Biochemist: The target is L-ornithine N(alpha)-acyltransferase from Pseudomonadota: MTINNILRKNNITKKFNINTHDFFKPVFDVKLAESRSEIKLAQKLRYKVFFSERIHNPILNIGNFRRDSDKFDNYADHIIVKFRKNKFSKTKVIGTYRLLKQSVAEKKSGFYSCDEFNLDNLLNSKIYNNMLELSRSCISQKFRNKNVLKLMWNEIYRYINKNNIDALFGTASFLDTNINKIEDQLIYLNNNHKMSDNIKVNALANYKVKVDYKKQIDINLKLVSKLPTLIKAYLKFNASIGEGAVVDKKFKTTDVFVFLPIEEINKDYVNKIID

The starting design is a 94-residue minibinder: MFDGIPYTDANVMRLVAAFLADPARVMAEMDGFGERVGRAGVEDDGDDEEADERANDRREPFMRAVVTSLQIVQRQDTPAEARRAVRAYLRALQ

Predicted complex (target, then binder):
């Protein structure tokens, strides 16, 4: 040790705030995907959630290579939720939502929802002219008891305001193709949360499931509590439901159409989420 | 600076020396760490969540020792005192 080392003060390190808690606390970051790499991470999460978790298959994923993708990915925006256990942990994508603006869809190949539903009444009405299609909402299994859905909806709300979106729509899924098991929920949605007739969206006739909507059902807390979490969230926003439902054999879901004008959004519920 | 190094007391002391010489650089390297590891994982073929968790479990004790050592450095008046105090801390961990 030299005399200089003995005499030199250690002042320059003291300017920094080092707090162990800040380095070792969990970190969530919500953003729009900015690269192909980030979109690929969202697609890997989608495959894991939509297929790997639900379907035991002897062609068990060589999960490293499997992604859920379609043509709409190329012109949609993608919300991603990034998570780290601490500042020194590998960053993971644990949540995603796909956002497709009407202005973009009309210049490209249209909307994903058109594969299952006839949107002609809504689109031709011209009441809403700057809509946003939401699709591919998923959250990693480990994080479904966290506020990840809230984080994504905060980002969606910022996107709505920035882009002057006037209504939201999309397909929302029951994770069951056995219509007998979800029939009461389908009847409930169709009869109690229907879209206005002048803009009503209908399931495509060739794909529409058969449900006796005239059947009497017991509307109670158990029926409503068994609705999928995403559908319940939409209803809390004051969303309405299109007519009919469609089975998606690829995803093994039963899908309904969801519509939410921003002017009709439940401001109390939004304030609870945004805050 | 942090990427790919063995998790040893000798490397804690090298990071302490770097912090004493250029603390702003060390702080910046720590802040960017998670993103650099995450980007590398995207280019690899896998979503091996168990391997990622094992890597994080091995890394965390080392990084706790590093962060604690930098806090110890901040409490010392001279570089020589800082290195001595950190060595004493690392010995006590064994």
């Amino acid at each position: 040790m030299t005399i200089n080392n003995i005499l030199r003060k250690n002042n320059i390190t003291k300017k920094f705030n080092i707090n162990t808690h800040d380095f070792f606390k969990p970190v969530f970051d919500v953003k729009l995907a900015e690269s192909r790499s980030e979109i690929k991470l969202a697609q890997k999460l989608r495959y894991k959630v939509f297929f790997s978790e639900r379907i035991h298959n002897p062609i068990l994923n060589i999960g490293n290579f499997r992604r859920d993708s379609d043509k709409f990915d190329n012109y949609a925006d993608h919300i991603i939720v990034k998570f780290r256990k601490n500042k020194f942990s590998k960053t993971k994508v644990i949540g995603t939502y796909r956002l497709l603006k009407q202005s973009v869809a009309e210049k490209k190949s249209g909307f994903y929802s058109c594969d299952e539903f006839n949107l002609d009444n809504l689109l031709n009405s011209k009441i809403y002219n700057n809509m946003l299609e939401l699709s591919r909402s998923c959250i990693s299994q480990k994080f479904r008891n966290k506020n990840v859905l809230k984080l994504m909806w905060n980002e969606i709300y910022r996107y709505i305001n920035k882009n002057n979106i006037d209504a939201l729509f999309g397909t929302a899924s029951f994770l069951d193709t056995n219509i007998n098991k979800i029939e009461d929920q389908l009847i409930y949605l169709n009869n109690n949360h229907k879209m206005s007739d002048n803009i009503k969206v209908n399931a495509l006739a060739n794909y529409k499931v058969k449900v006796d909507y005239k059947k009497q059902i017991d509307i109670n807390l158990k029926l409503v509590s068994k609705l999928p979490t995403l559908i319940k969230a939409y209803l809390k926003f004051n969303a309405s439901i299109g007519e009919g439902a469609v089975v998606d054999k690829k995803f093994k879901t039963t899908d309904v159409f969801v519509f939410l004008p921003i002017e009709e959004i439940n401001k109390d519920y939004v304030n609870k989420i945004i805050d | 600076m942090f990427d790919g190094i063995p998790y040893t007391d000798a490397n804690v002391m090298r990071l302490v020396a770097a912090f004493l010489a250029d603390p702003a650089r060390v702080m910046a390297e720590m802040d960017g760490f998670g993103e650099r590891v995450g980007r590398a994982g995207v280019e690899d073929d896998g979503d091996d969540e168990e391997a990622d968790e094992r890597a994080n479990d091995r890394r965390e004790p080392f990084m706790r020792a590093v962060v604690t050592s930098l806090q110890i450095v901040q409490r010392q008046d001279t570089p020589a005192e800082a290195r001595r105090a950190v060595r004493a801390y690392l010995r006590a961990l064994q």

Where does it sit?

Structural biologist: Across the target's hydrophobic Phe16, Ile18, Phe23 and Phe24, and against its lysine-rich loop around Phe88. All structures and binding changes here are computed, not measured. Swaps are always in the binder, and the partners they touch belong to the target.

Biochemist: The first step is Phe19Leu with Asn56Leu. Phe19 rests on Thr13 and Ile18, Asn56 on Ser89. Is that a predicted gain, loss or neutral?

Structural biologist: A gain, making this the reference for the next step. Leu19 meets Phe16 and Leu56 keeps Ser89. The binder shifts, its Gly34 and Gly38 backbones now hydrogen-bonding to Arg84 and Thr91. Better seating against the loop may explain it, though neither swap is isolated.

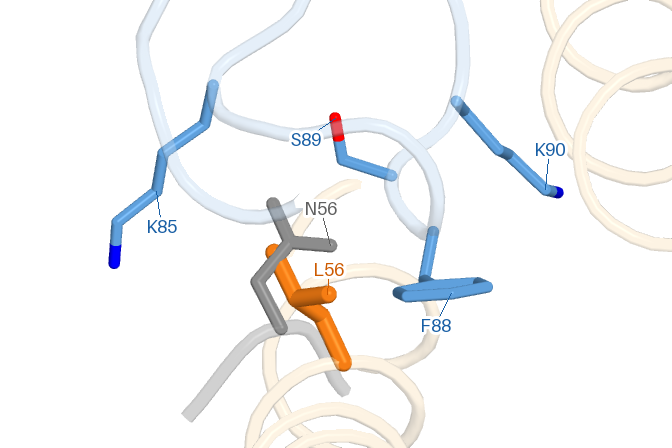
Asn56Leu near target Phe88 and Ser89, with the old side chain gray, the new orange and target residues blue. Only one of the repeated predictions is pictured each time, with dashes for its possible hydrogen bonds; the text follows the consensus of the predictions, so the two can differ.

Biochemist: Val37 lies against Ser89 and Lys90, Leu56 against Ser89. Would Val37Ile with Leu56Phe help or hurt?

Structural biologist: Hurt badly, in the prediction. No reliable pose emerges; perhaps the loop cannot accommodate the added bulk.

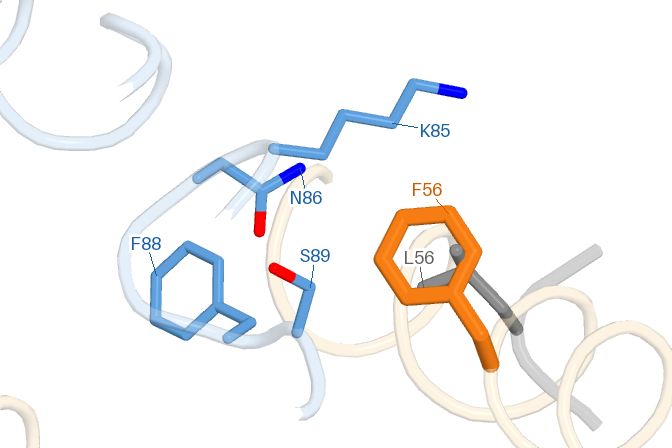
Leu56Phe beside target Phe88 and Ser89.

Biochemist: Val37 contacts that loop, Gly41 grazes Leu41, Lys90 and Thr91, and Val67 nestles among Thr20, Phe23, Phe24 and Phe88. Is predicted binding lower or higher after Val37Arg, Gly41Gln and Val67Met?

Structural biologist: Much lower, with no dependable placement. Arginine might repel the target's lysines, or methionine crowd its aromatic rings.

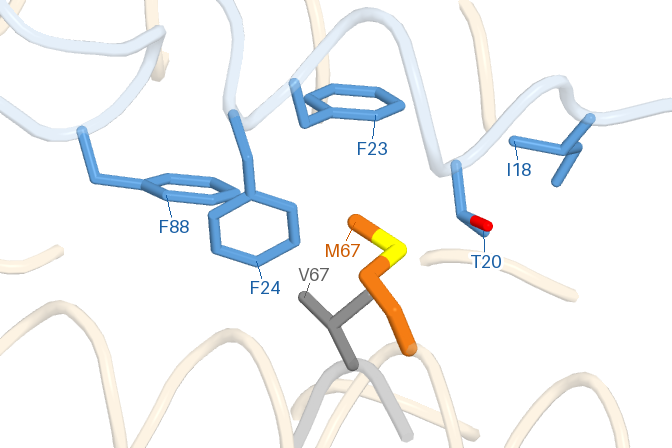
Val67Met among target Thr20, Phe23, Phe24 and Phe88.

Biochemist: I can only afford improvements. Met27 touches Ile18, and Arg64 touches Phe24. Does Met27Arg with Arg64His qualify?

Structural biologist: It doesn't; predicted binding falls sharply. The pose is uncertain, but a charge against hydrophobic Ile18 is a plausible cost.

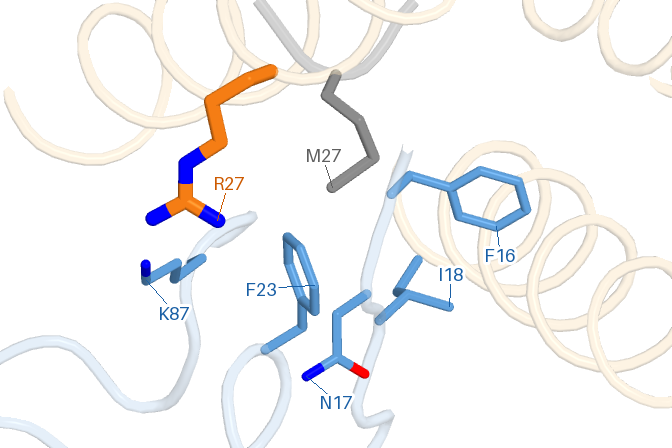
Met27Arg laid onto the earlier pose, near target Phe16 and Ile18.

Biochemist: Pro23 contacts Lys15 and Phe16, Gly41 skims the target, and Leu56 meets Ser89. True or false: Pro23Leu, Gly41Asp and Leu56Tyr together weaken predicted binding.

Structural biologist: True, greatly, and the binder cannot be placed with confidence. An aromatic at 56 is again suspect, though either companion could be responsible.

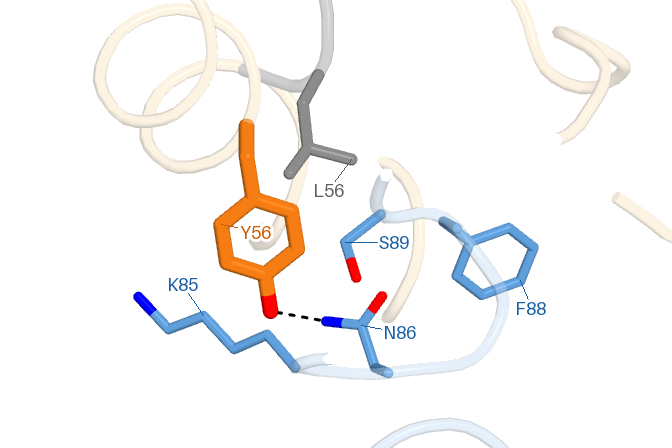
Leu56Tyr beside target Phe88 and Ser89.

Biochemist: Asp44 forms a salt bridge with Lys90, and Arg64 leans on Phe24. How would you label Asp44Asn with Arg64Lys?

Structural biologist: Neutral, as modelled, so neither stays. Asn44 loses the bridge, but binder Asp47 takes it over, and Lys64 still reaches Phe24. That compensation probably explains it.

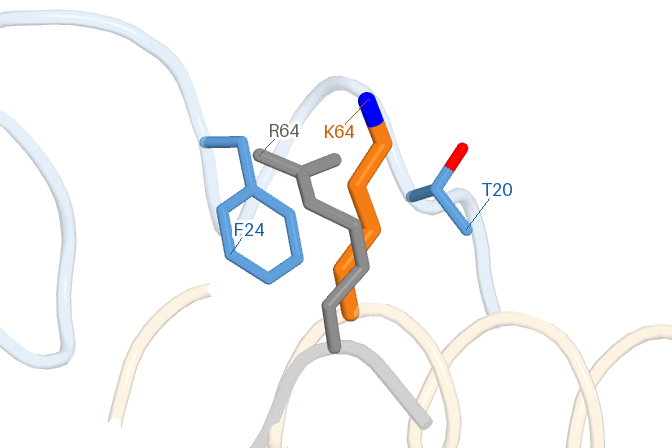
Arg64Lys near target Thr20 and Phe24.

Biochemist: Glu49 has no steady partner, and Thr78 brushes Ile12. Do Glu49Asp and Thr78Ser help or hurt predicted binding?

Structural biologist: Neither, really. Asp49 pairs with Lys48 and Lys92, while Ser78 holds nothing. Exposed salt bridges may barely repay the water they displace.

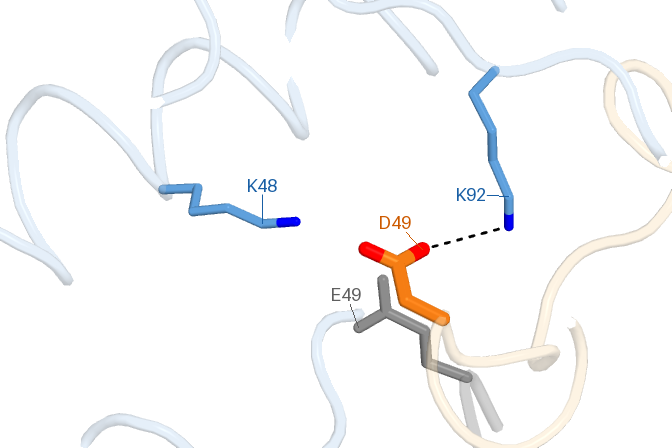
Glu49Asp with target Lys48 and Lys92.

Biochemist: Asp31 grazes Phe23, Gly34's backbone bonds to Arg84, and Pro79 brushes Ile12. Is modelled binding lower or higher with Asp31Trp, Gly34Asp and Pro79Tyr?

Structural biologist: Far lower, with no trustworthy pose. A side chain at 34 might obstruct the close approach to the loop, though either new ring could also interfere.

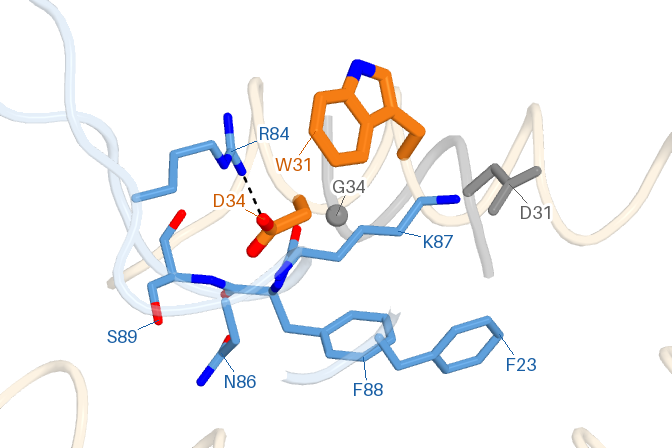
Gly34Asp and Asp31Trp near target Phe23, Arg84 and Phe88.

Biochemist: Ala17 lacks a lasting contact, Leu19 touches Phe16, and Val42 meets Ser37, Leu41 and Thr91. Do Ala17Asp, Leu19Phe and Val42Ile qualify for my budget?

Structural biologist: They do; predicted binding rises, and all three join Leu56 in the reference. Asp17 stays free, Phe19 regains Thr13 and Ile18, and Ile42 covers Leu41 and Thr91. Binder Pro23 also recovers Ile12 and Thr13. Fuller hydrophobic packing seems the likely reason.

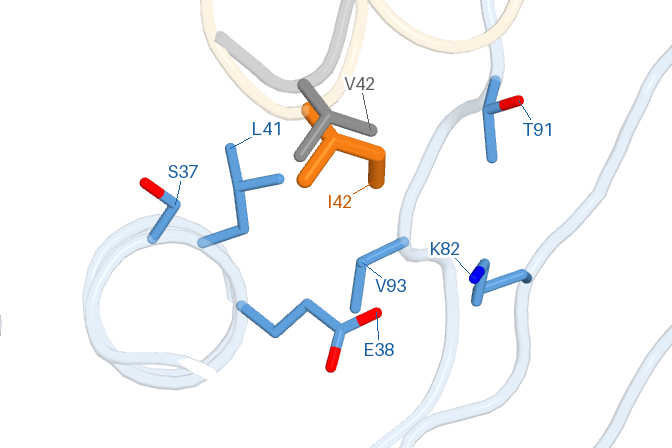
Val42Ile near target Ser37, Leu41 and Thr91.

Biochemist: Ala21 skims Ile12, Ala28 has no regular partner, and Leu56 meets Ser89. True or false: Ala21Asp, Ala28Val and Leu56Asp loosen predicted binding.

Structural biologist: True, by a lot. Their own contacts hardly change, but the backbone bonds to Arg84 and Thr91 vanish, despite new salt bridges to Lys85 and Lys87. The seating against the loop seems to matter more.

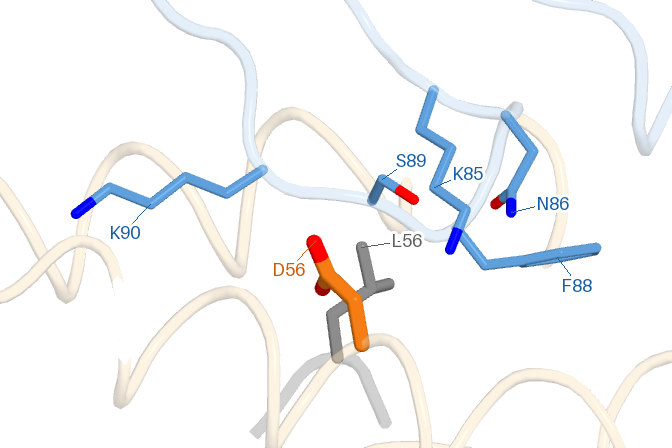
Leu56Asp near target Lys85, Phe88 and Ser89.

Biochemist: Val37 presses on Ser89 and Lys90, Glu49 now pairs with Lys48, and Arg64 meets Phe24. Are Val37Ala, Glu49Phe and Arg64Gln a gain, loss or neutral?

Structural biologist: A predicted loss. Ala37 only skims the loop and Phe49 finds no partner, while Gln64 keeps Phe24. Thinner packing or the missing salt bridge could account for it.

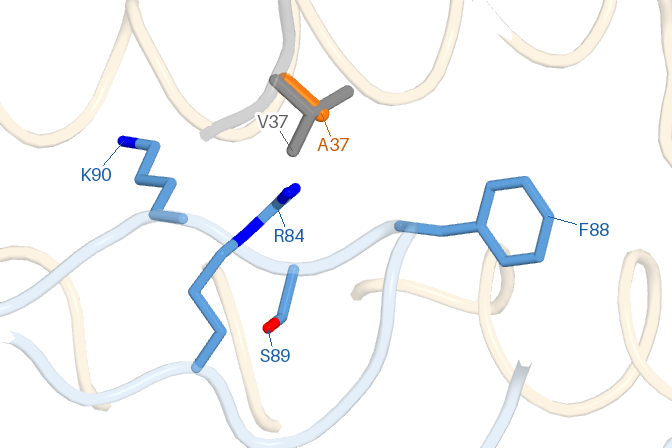
Val37Ala beside target Ser89 and Lys90.

Biochemist: Phe19 covers Thr13 and Ile18, Phe33 meets Phe88, and Gln71 hydrogen-bonds to Thr20 and Ile18's backbone. Would Phe19Asn, Phe33Met and Gln71Leu help or hurt?

Structural biologist: Hurt severely, as modelled. The binder shifts and Asn19 disengages. Met33 keeps Phe88, and Leu71 keeps its neighbours without the hydrogen bonds. Both anchors around Ile18 are probably weakened.

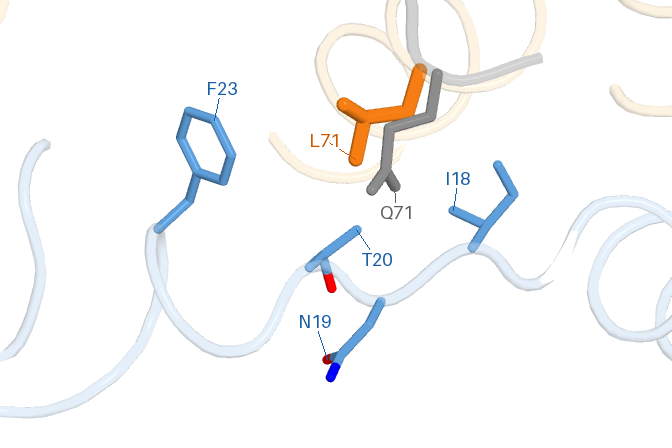
Gln71Leu near target Ile18 and Thr20, with the old binder laid onto the new pose.

Biochemist: Met30 lies against Phe23 and Phe88, Asp44 grazes Lys90, and Asp45 pairs with Lys44. Is predicted binding lower or higher after Met30Arg, Asp44Asn and Asp45Ser?

Structural biologist: Much lower. None of the three holds a contact, the pose moves, and binder Phe33 leaves Phe88. Arginine presumably suits that aromatic patch poorly, and the lost bridge may contribute.

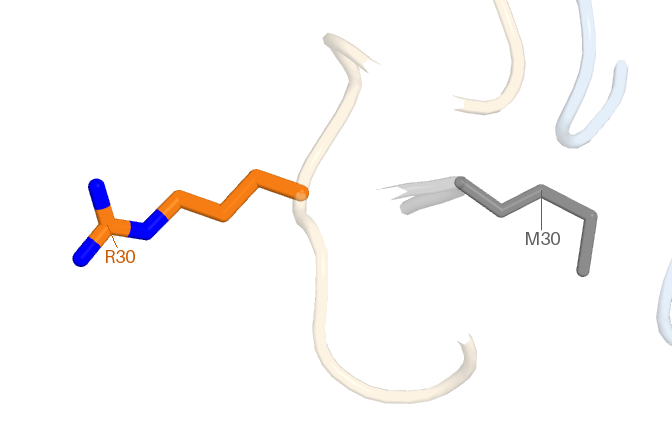
Met30Arg, with the old binder laid onto the new pose and no target residue close enough to draw.

Biochemist: Ala28 is free and Leu56 rests on Ser89. Do Ala28Val and Leu56Asp alone qualify as an improvement?

Structural biologist: They don't; predicted binding drops steeply. Asp56 keeps Ser89, but the same backbone bonds disappear, so the damage doesn't require Ala21Asp. Since Val28 has no partner, Asp56 is the likelier cause.

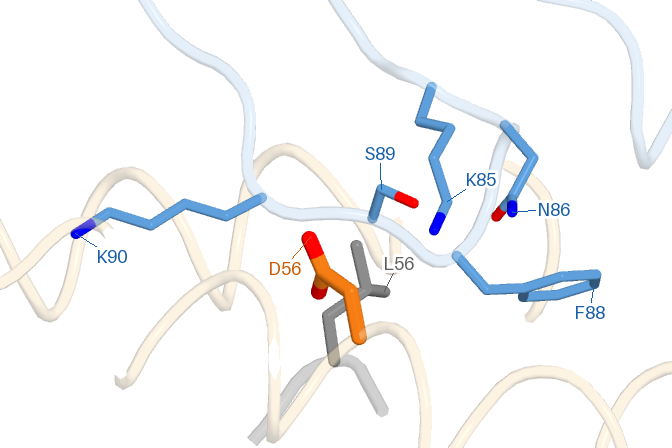
Leu56Asp beside target Phe88, Ser89 and Lys90.

Biochemist: Pro23 touches Ile12, Thr13 and Phe16, and Asp47 has no stable contact. True or false: Pro23Lys with Asp47Lys binds less tightly than the reference.

Structural biologist: False; predicted binding is roughly equal. Lys23 keeps only Phe16 and Lys47 stays free. New contacts from binder Gln74 to Lys15 and Phe16 may offset the losses.

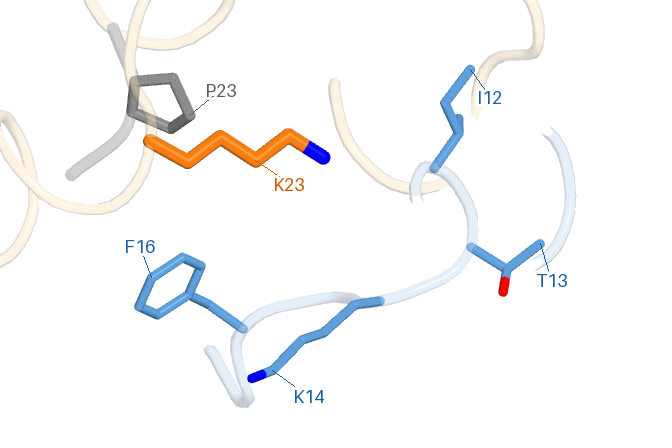
Pro23Lys near target Ile12, Thr13 and Phe16.

Biochemist: Neither Asp9 nor Asn11 steadily touches the target. How would you label Asp9Ala with Asn11Gly?

Structural biologist: Neutral in the prediction, probably because both positions remain outside the interface. The reference stands.

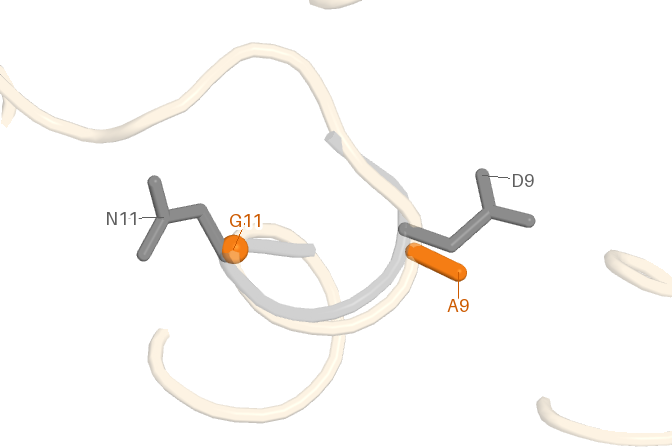
Asp9Ala and Asn11Gly, with no target residue close enough to draw.

Biochemist: Which design is best overall?

Structural biologist: The one carrying Ala17Asp, Val42Ile and Asn56Leu, with Phe19 restored. Its interface is confidently modelled, and it is predicted to bind far better than the start: MFDGIPYTDANVMRLVDAFLADPARVMAEMDGFGERVGRAGIEDDGDDEEADERALDRREPFMRAVVTSLQIVQRQDTPAEARRAVRAYLRALQ

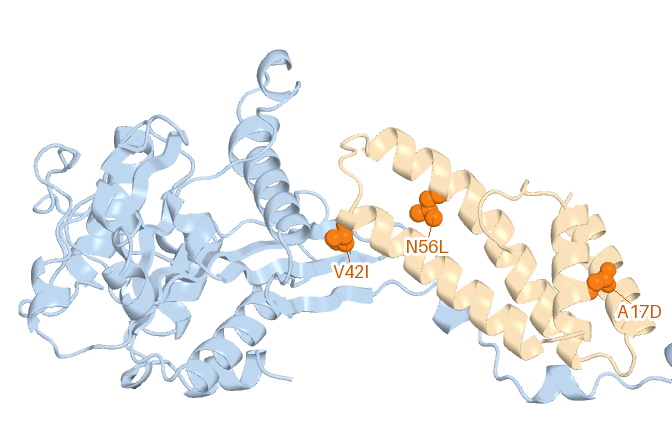
The final complex, target pale blue and binder pale orange, with side chains that differ from the start as orange spheres.

Biochemist: So what does this target want from a binder?

Structural biologist: The predictions favor hydrophobic side chains at binder positions 19, 27, 30, 33, 63 and 67, covering the target's Ile18 and phenylalanines, with Gln71 and Gln74 supplying hydrogen bonds. Around the Phe88 loop, they favor glycines at 34 and 38 for backbone bonds, and aliphatic Val37, Ile42 and Leu56. Acidic residues meet lysines at the rim, but rearranging those bridges brings little.

Because the swaps come in groups, individual blame is tentative. Still, the predictions argue against arginine at 27, 30 or 37, aromatics or aspartate at 56, and anything that pushes the binder off that loop.